# Mutating an antibody Fv against a Gp138 N-terminal domain protein

The target is a phage protein Gp138 N-terminal domain-containing protein from Devosiaceae.

Target sequence: MAIEKFDYTEAARDAAELLQEFGQIGAIRRFTEVPGPDEFTPGTQVEVDYPIIVAVLPIDLQNVGRDMDGTLIKADDKQLLISPDAAALKPTTTDLVLIDGAFAGASYVGGTIYSLVRCNALAPAGRVVLYDAVGTR

Starting Fv, numbered sequentially along each chain: VH: EVQLVQSGAEVKKPGASVKVSCKASGYTYTKDYTYWVRQAPGQGLEWIGEIDSDDGETNFNEKFKSRATLTVDTSTSTAYLELSSLRSEDTAVYYCARDYWMQYWGQGTLVTVSS VL: DIQMTQSPSSLSASVGDRVTITCKASQNGLIFVAWFQQKPGKAPKGLIYSTFFLESGVPSRFSGSGSGTDFTLTISSLQPEDFATYYCQQATWPPVTFGQGTKVEIK

The predicted pose of the binder on its target:
């Protein structure tokens, strides 16, 4: 229903403005299963780095501590605003987020690695446009 | 090595509906969407929408949202676009595409809308 | 909506030339741009994703660059098989939008 989405629209606009001002090219590092070269070789997990736009912001100190789900948010955690290029690339709490490095070919090298402890989609008018996440070191 | 095979050309009258199929075969690493794009004769590419092959989540161009339906049949690896209330300006080649960044495209389905 | 405007609309070049096609976004924003090749009578084929990265199987003479509102596809040494129309695309901010295309003709 279109009327139920106005709050999400404003939050998504605010996050988009922050991404535009503070964003950098980062990566989602995901372990992806790759099938073996033939039927006799089991598949392996490989590390794949997916380019994203990410802004790194200080955590809101009001959110430090355990949330209703028991997730611990620490004062030195970061808020991560994430815009993946493809809608199907949906960050999850099993992904790593890499910042302040650079791609060397297909691999993101250097920089800082965050684990996601929370990841919320911002979906104005029902369309996911970006993610508001909490990253921990 | 991913191949997308679409259903054949269709001729429709204004006000009718059309359903275009897109069957995928081959192997890919990625969990991805099926994307739908059309190209009117002599024109560029226009995004219609996309559907997640796993959970059926859809995103639409607002221009088509009231008339377009996207579905998937995971047992046959086939995605479908249904476009209703056809108009002459809907005459186009309709493409499906896959991969996170639309690397793989079907051969296209010409839909002609004429009286 | 973010409109993508390509330049030039067409060009002619000789085999071996360096060809540059530009794509400009209508709004200031941080976006990723993809590039597609379409030969006459054929479906488009992906070349570049996320502004910089070659799709699998794409020759290394193709490269992408850009930031902000200005993006570039470069063919470092044009080959006869590169005669085609090229489209840029953004999908970072819905709706997905394509440039109007750049037709590359080989002399």
């Amino acid at each position: 229903m279109a009327i139920e989405k106005f709050d999400y629209t404003e939050a998504a606009r605010d996050a988009a403005e922050l991404l535009q001002e503070f964003g950098q090219i980062g990566a989602i590092r995901r372990f992806t299963e790759v099938p073996g070269p033939d039927e006799f070789t089991p598949g392996t997990q490989v590390e794949v780095d997916y380019p994203i736009i990410v802004a790194v912001l200080p955590i809101d100190l009001q959110n430090v501590g355990r949330d209703m789900d028991g997730t611990l948010i620490k004062a030195d955690d970061k808020q991560l605003l994430i815009s993946p290029d493809a809608a199907a690339l949906k960050p999850t709490t099993t992904d790593l987020v890499l910042i302040d490095g650079a791609f060397a070919g297909a691999s993101y090298v250097g920089g800082t690695i965050y684990s996601l402890v929370r990841c919320n989609a911002l979906a104005p008018a029902g369309r996911v446009v970006l993610y508001d996440a909490v990253g921990t070191r | 090595e991913v191949q997308l095979v679409q259903s054949g050309a269709e001729v429709k009258k204004p006000g009718a509906s059309v359903k275009v199929s897109c069957k995928a075969s081959g192997y890919t690493y990625t969990k991805d969407y099926t994307y739908w794009v059309r190209q009117a004769p002599g024109q560029g590419l226009e995004w219609i929408g996309e559907i997640d092959s796993d959970d059926g989540e859809t995103n639409f161009n607002e221009k088509f949202k009231s008339r377009a339906t996207l579905t998937v049949d995971t047992s046959t690896s086939t995605a479908y676009l249904e476009l209703s209330s056809l108009r002459s300006e809907d005459t186009a080649v309709y493409y499906c595409a896959r991969d996170y960044w639309m690397q793989y495209w079907g051969q296209g389905t010409l839909v002609t809308v004429s009286s | 909506d973010i409109q993508m405007t390509q330049s030039p609309s067409s060009l002619s070049a000789s085999v071996g030339d360096r060809v540059t096609i530009t794509c400009k976004a209508s709004q200031n924003g941080l976006i990723f741009v993809a590039w597609f090749q379409q030969k006459p009578g054929k479906a488009p084929k992906g070349l570049i994703y996320s502004t910089f990265f070659l799709e699998s199987g794409v020759p290394s003479r193709f490269s992408g660059s850009g930031s902000g509102t200005d993006f570039t596809l470069t063919i470092s040494s044009l080959q006869p098989e590169d005669f085609a129309t090229y489209y840029c695309q953004q999908a970072t901010w819905p709706p997905v939008t394509f440039g109007q295309g750049t037709k590359v003709e080989i002399k």

Every structure and change in binding described here is computed, not measured.

## Light CDR2 and heavy CDR1

The light Phe53 to Tyr mutant is predicted to bind worse than the starting design. In CDR-L2, Phe53 rests against target Pro51 and Phe103, while the tyrosine version cannot be placed reliably. A hydroxyl may be unwelcome on this nonpolar patch, and the parent sequence keeps Phe.

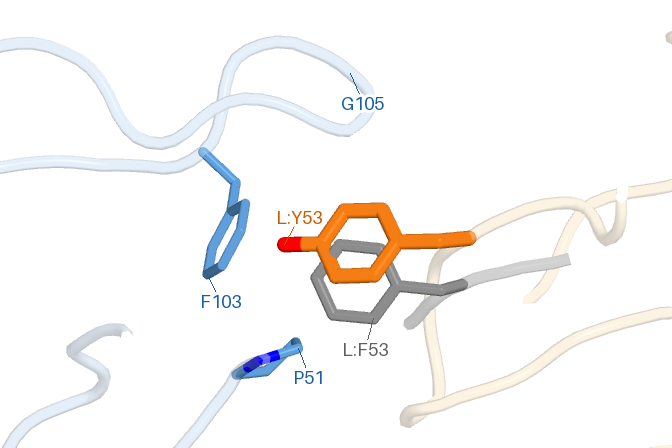
Light Phe53 to Tyr, with the old side chain in gray, the new one in orange, and target Pro51, Phe103 and Gly105 in blue. Only one of the repeated predictions is pictured each time, with dashes for its possible hydrogen bonds; the text counts only contacts that most of the models share.

With heavy Tyr33 to Trp and light Ser50 to Phe, predicted binding deteriorates sharply. Heavy Tyr33 touches target Ala88 and hydrogen-bonds to target Lys90, while light Ser50 sits on target Pro51 and hydrogen-bonds to target Asp85. No dependable complex emerges. Each mutation trades a hydroxyl for bulk, so either could be responsible, and neither is kept.

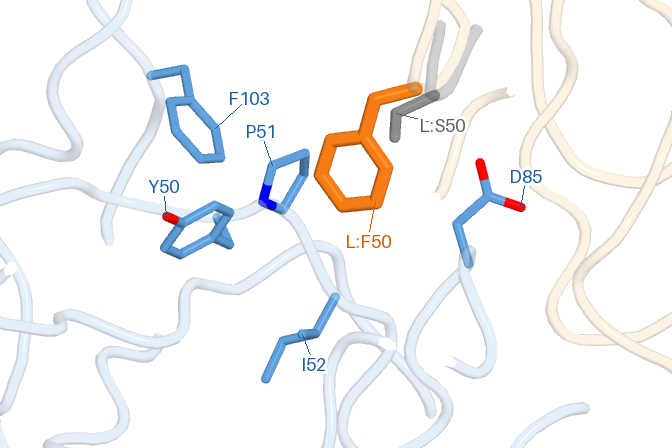
Light Ser50 to Phe, overlaid on the parent pose near target Tyr50, Pro51 and Asp85.

The mutant combining heavy Lys31 to Asp with light Ala91 to Arg behaves as a much improved binder in the prediction. In CDR-H1, Lys31 only grazes target Ala88, whereas Asp31 forms a salt bridge with target Arg30 and a backbone hydrogen bond to target Tyr50. In CDR-L3, Ala91 hardly reaches target Asp85, but Arg91 forms a salt bridge with it and leans on target Ala86.

Heavy Trp101 also gains target Val48, and light Leu30 gains target Ala16 and Gln20. Matching charges at both mutated sites plausibly explains the improvement, though the credit cannot be divided. Both mutations enter the parent sequence.

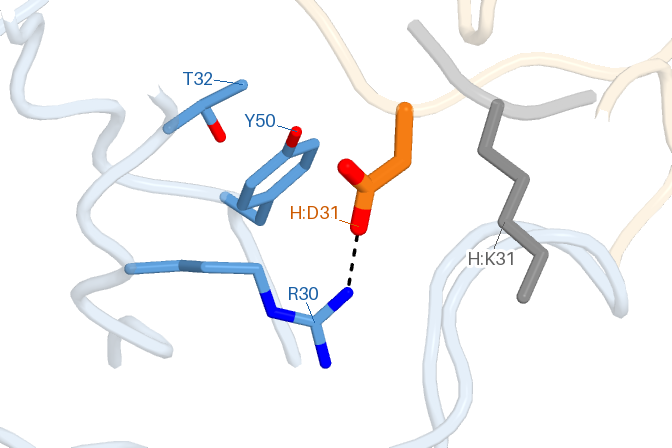
Heavy Lys31 to Asp beside target Arg30, Thr32 and Tyr50.

## Light CDR1 and CDR3

As a mutant of this new parent sequence, light Phe32 to Leu is a far weaker predicted binder. The CDR-L1 ring covers target Pro51, Ile52, Ile53 and Asp85, and with leucine the binding mode becomes uncertain. A smaller, branched side chain probably cannot span the same surface, so Phe stays.

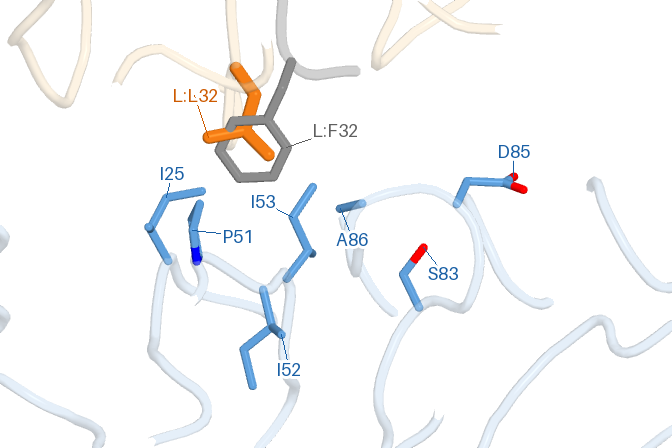
Light Phe32 to Leu among target Pro51, Ile52, Ile53 and Asp85.

Swap light Leu30 to Thr and light Pro94 to Glu, and the Fv ends up a much weaker binder in the model. Leu30 nestles against target Ile53 and the target helix at Ala16, Leu19 and Gln20, while Pro94 lies on target Val129. The mutant finds no convincing fit, perhaps because both replacements bring polarity to largely nonpolar contacts. Both are dropped.

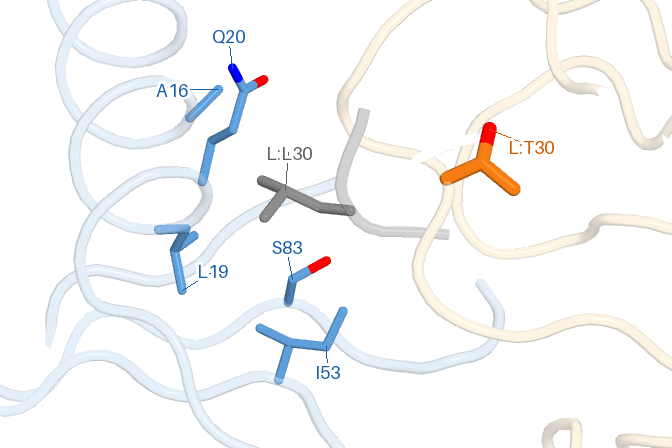
Light Leu30 to Thr, overlaid on the parent pose near target Ala16, Leu19, Gln20 and Ile53.

For light Thr92 to Gln with light Trp93 to Ile, the computed verdict is roughly neutral for binding. Thr92 hydrogen-bonds to the backbone of target Asp85, and Gln92 bonds to target Ser83 instead. Trp93 covers target Val129 and Leu130, whereas Ile93 makes no lasting contact.

Heavy Tyr100 and light Leu30 lose some packing, but new hydrogen bonds join heavy Tyr100 to target Asp85 and the light Arg91 backbone to target Ala87. The gains and losses may cancel, and the parent sequence stands.

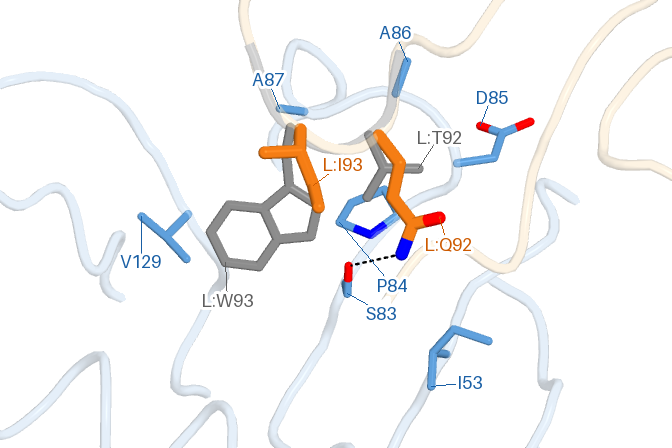
Light Thr92 to Gln and Trp93 to Ile with target Ser83, Asp85, Ala87 and Val129.

The mutant with light Arg91 to Tyr and light Trp93 to Phe is expected to bind far worse. It removes the charge paired with target Asp85, shrinks the ring on target Val129 and Leu130, and yields no trustworthy structure. Since the previous mutant tolerates losing Trp93, position 91 is the likelier cause, though this pair does not isolate it. Neither mutation is kept.

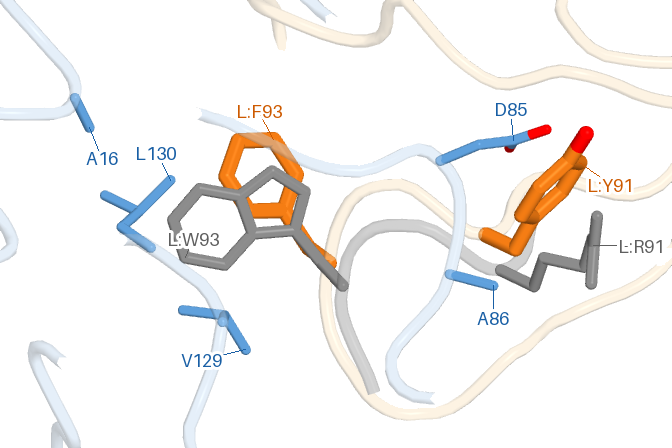
Light Arg91 to Tyr and Trp93 to Phe, overlaid on the parent pose near target Asp85, Ala86, Val129 and Leu130.

## Heavy CDR1 and positions across the light loops

With heavy Asp31 to Tyr and light Ser50 to Ile, modelled binding falls far below that of the parent sequence. Tyrosine cannot reproduce the salt bridge to target Arg30, and isoleucine has no hydroxyl for target Asp85. Either loss could matter, but the mutant's placement is too uncertain to tell, and both mutations are discarded.

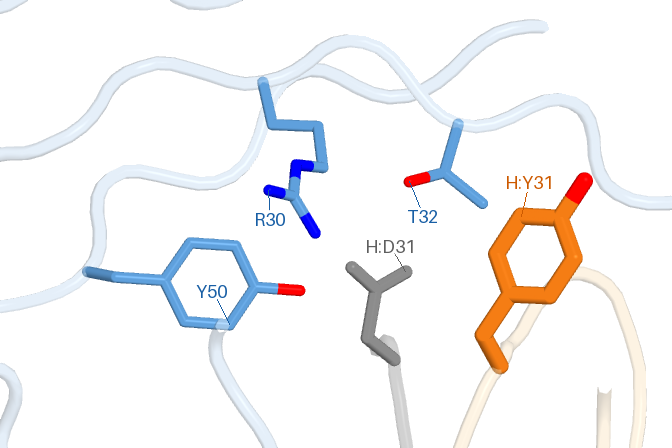
Heavy Asp31 to Tyr, overlaid on the parent pose near target Arg30, Thr32 and Tyr50.

Heavy Thr30 to Asp behaves as a compromised binder in the prediction. Thr30 just brushes target Val48 and Tyr50, and Asp30 holds no contact. Next door, heavy Asp31 loses its packing and salt bridge with target Arg30, and farther off light Leu30 leaves target Ala16. Adjacent negative charges may unsettle the heavy loop, and Thr stays.

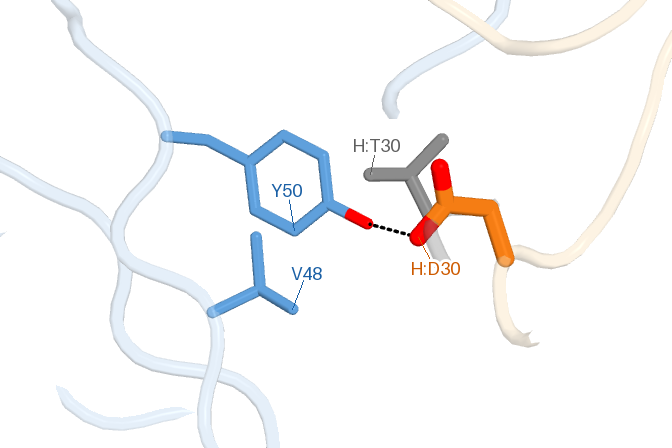
Heavy Thr30 to Asp beside target Val48 and Tyr50.

Relative to the parent sequence, light Pro95 to Arg is a much weaker predicted binder. This CDR-L3 proline only skims target Arg127, yet the mutant has no well-defined bound position. Charge repulsion is possible, but proline also restricts the backbone and may be shaping the loop. It is retained.

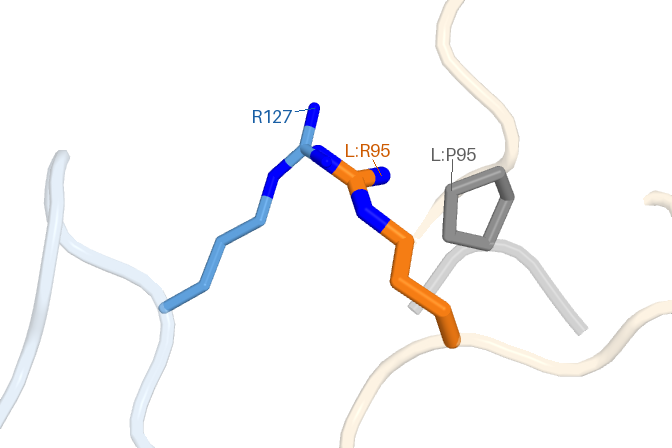
Light Pro95 to Arg, overlaid on the parent pose near target Arg127.

Combine heavy Thr30 to Asp with light Ile31 to Leu, and the Fv is predicted to bind about like the parent sequence. Heavy Asp30 again holds no contact, and neither side chain at light 31 engages the target. Heavy Asp31 loses packing on target Arg30 but this time keeps the salt bridge, which may account for the milder result. The contacts do not explain how light Leu31 would bring that about, and the pair is not adopted.

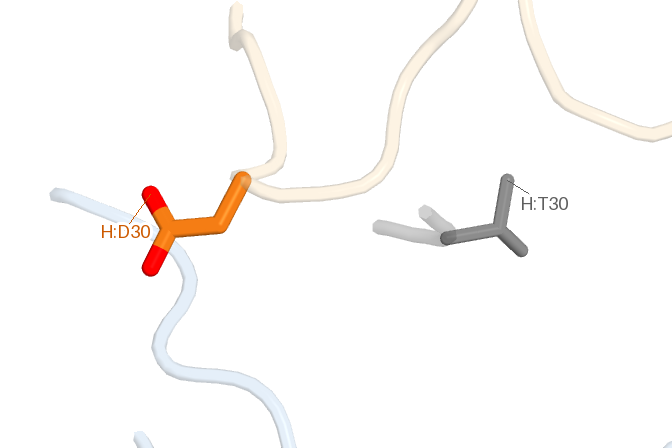
Heavy Thr30 to Asp, with the parent overlaid on the new pose and no target residue close enough to draw.

## The light chain around target Asp85

For light Gly29 to Ile with light Thr92 to Glu, the computed verdict is strongly destabilizing for binding. Gly29 in CDR-L1 scarcely meets target Gln20, while Thr92 bonds to the backbone of target Asp85. Isoleucine might strain the loop, or glutamate might repel that aspartate. With no credible complex to inspect, the cause stays open, and both are dropped.

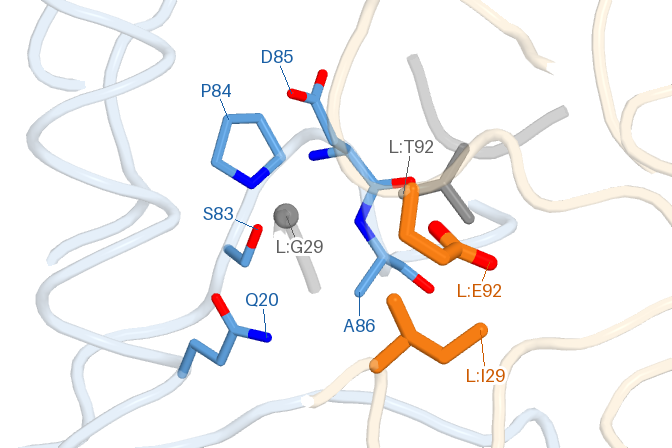
Light Gly29 to Ile and Thr92 to Glu with target Gln20, Ser83 and Asp85.

The mutant carrying light Phe53 to Asn and light Arg91 to Thr is predicted to bind far worse. It gives up the ring on target Pro51 and Phe103 along with the charge facing target Asp85, and settles into no clear pose. Both replacements may be too short to maintain the old contacts, and neither is kept.

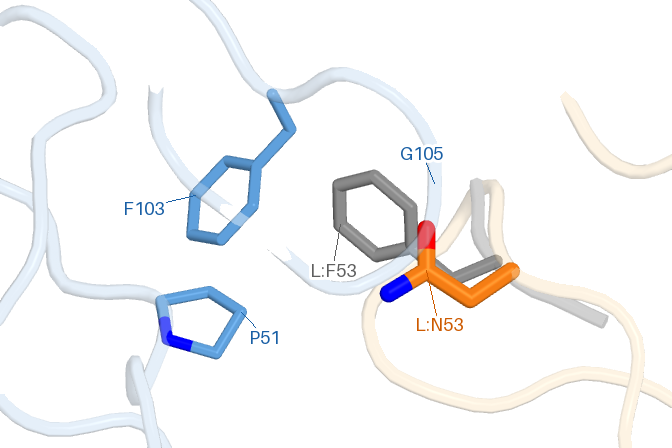
Light Phe53 to Asn, overlaid on the parent pose near target Pro51, Phe103 and Gly105.

With light Arg91 to Asn alone, predicted binding deteriorates steeply. Arginine engages target Asp85 and Ala86, but asparagine makes no persistent contact and the Fv shifts. Heavy Tyr27 leaves target Pro35, heavy Trp101 leaves target Val48, and light Thr92 loses its backbone-to-backbone bond with target Asp85. Arg91 apparently helps position both chains, and it stays.

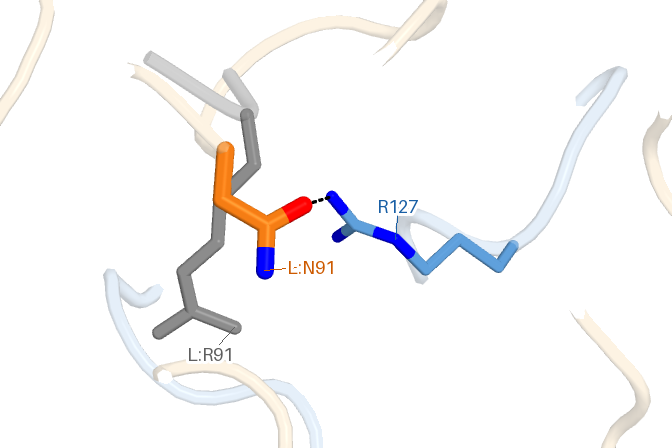
Light Arg91 to Asn, with the parent overlaid on the new pose and target Arg127 drawn.

Light Pro95 to Tyr behaves as a severely compromised binder in the model. Again, the proline has only a glancing contact with target Arg127 to lose, yet the complex becomes uncertain. Since a neutral replacement also fares badly, loop shape or crowding is a better explanation than charge. The parent sequence is unchanged.

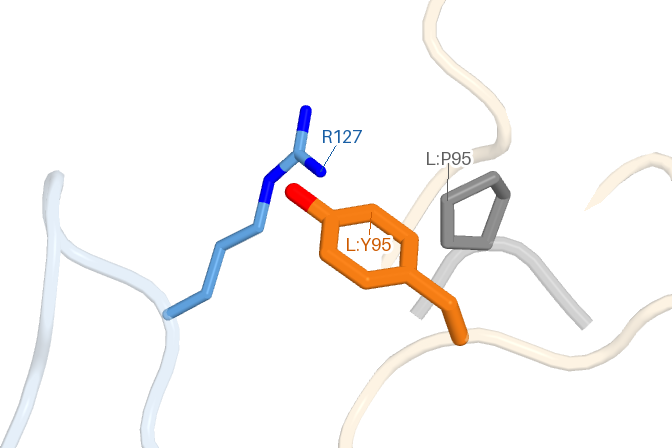
Light Pro95 to Tyr, overlaid on the parent pose near target Arg127.

As a mutant of the parent sequence, light Phe32 to Trp is a stronger predicted binder. The indole keeps the contacts with target Pro51, Ile52, Ile53 and Asp85 and extends to target Ile25, which light Phe52 releases. Heavy Tyr100 gains a hydrogen bond to target Asp85, and light Arg91 gains a backbone bond to target Ala87.

In exchange, target Asp85 loses its salt bridge with light Arg91 and its backbone-to-backbone bond with light Thr92. Taken with the leucine result, this suggests that light 32 benefits from a broad aromatic surface. The mutation is kept.

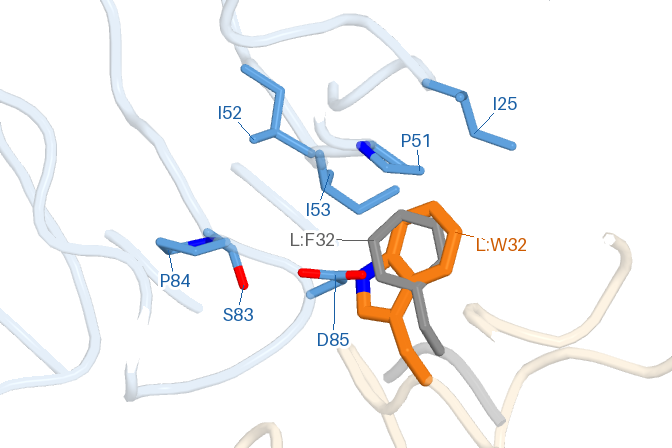
Light Phe32 to Trp among target Ile25, Pro51, Ile52, Ile53 and Asp85.

## The whole interface

The best design carries heavy Lys31 to Asp, light Ala91 to Arg and light Phe32 to Trp, and is predicted to bind far better than the start, with a confidently modelled interface.

Final Fv: VH: EVQLVQSGAEVKKPGASVKVSCKASGYTYTDDYTYWVRQAPGQGLEWIGEIDSDDGETNFNEKFKSRATLTVDTSTSTAYLELSSLRSEDTAVYYCARDYWMQYWGQGTLVTVSS VL: DIQMTQSPSSLSASVGDRVTITCKASQNGLIWVAWFQQKPGKAPKGLIYSTFFLESGVPSRFSGSGSGTDFTLTISSLQPEDFATYYCQQRTWPPVTFGQGTKVEIK

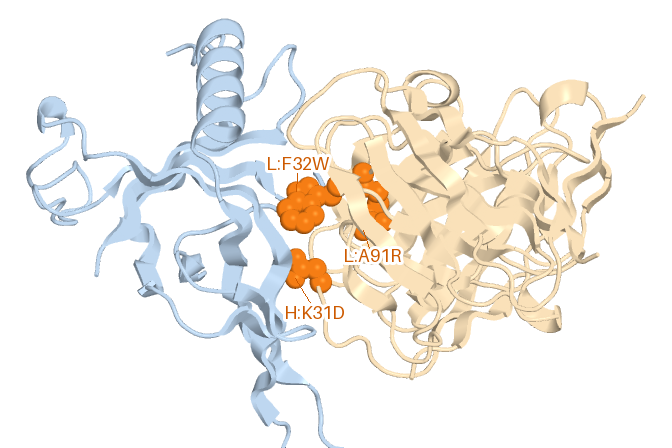
The final complex, with the target in pale blue, the Fv in pale orange and the side chains that differ from the start as orange spheres.

The predictions favor aromatic cover over the target strand from Val48 to Ile53. Trp does best of the residues tried at light 32, alongside light Phe53 and the unmutated heavy Tyr100 and Trp101. Light Leu30 extends this nonpolar surface to the target helix.

They also favor hydrogen-bond donors around target Asp85, including a small Ser at light 50, and acidic side chains facing target Arg30 and Lys90, supplied by heavy Asp31 and Glu57. Arg is preferred at light 91, probably for its reach and packing as well as its charge, since the best design lacks its salt bridge.

The changes to avoid, by these predictions, are shrinking light 32, adding a hydroxyl to light Phe53, replacing light Arg91, putting bulk in place of light Pro95, and introducing heavy Asp30 alone. Large residues at light 50 and polar ones at light 30 and 94 also look risky, although they appear only in double mutants.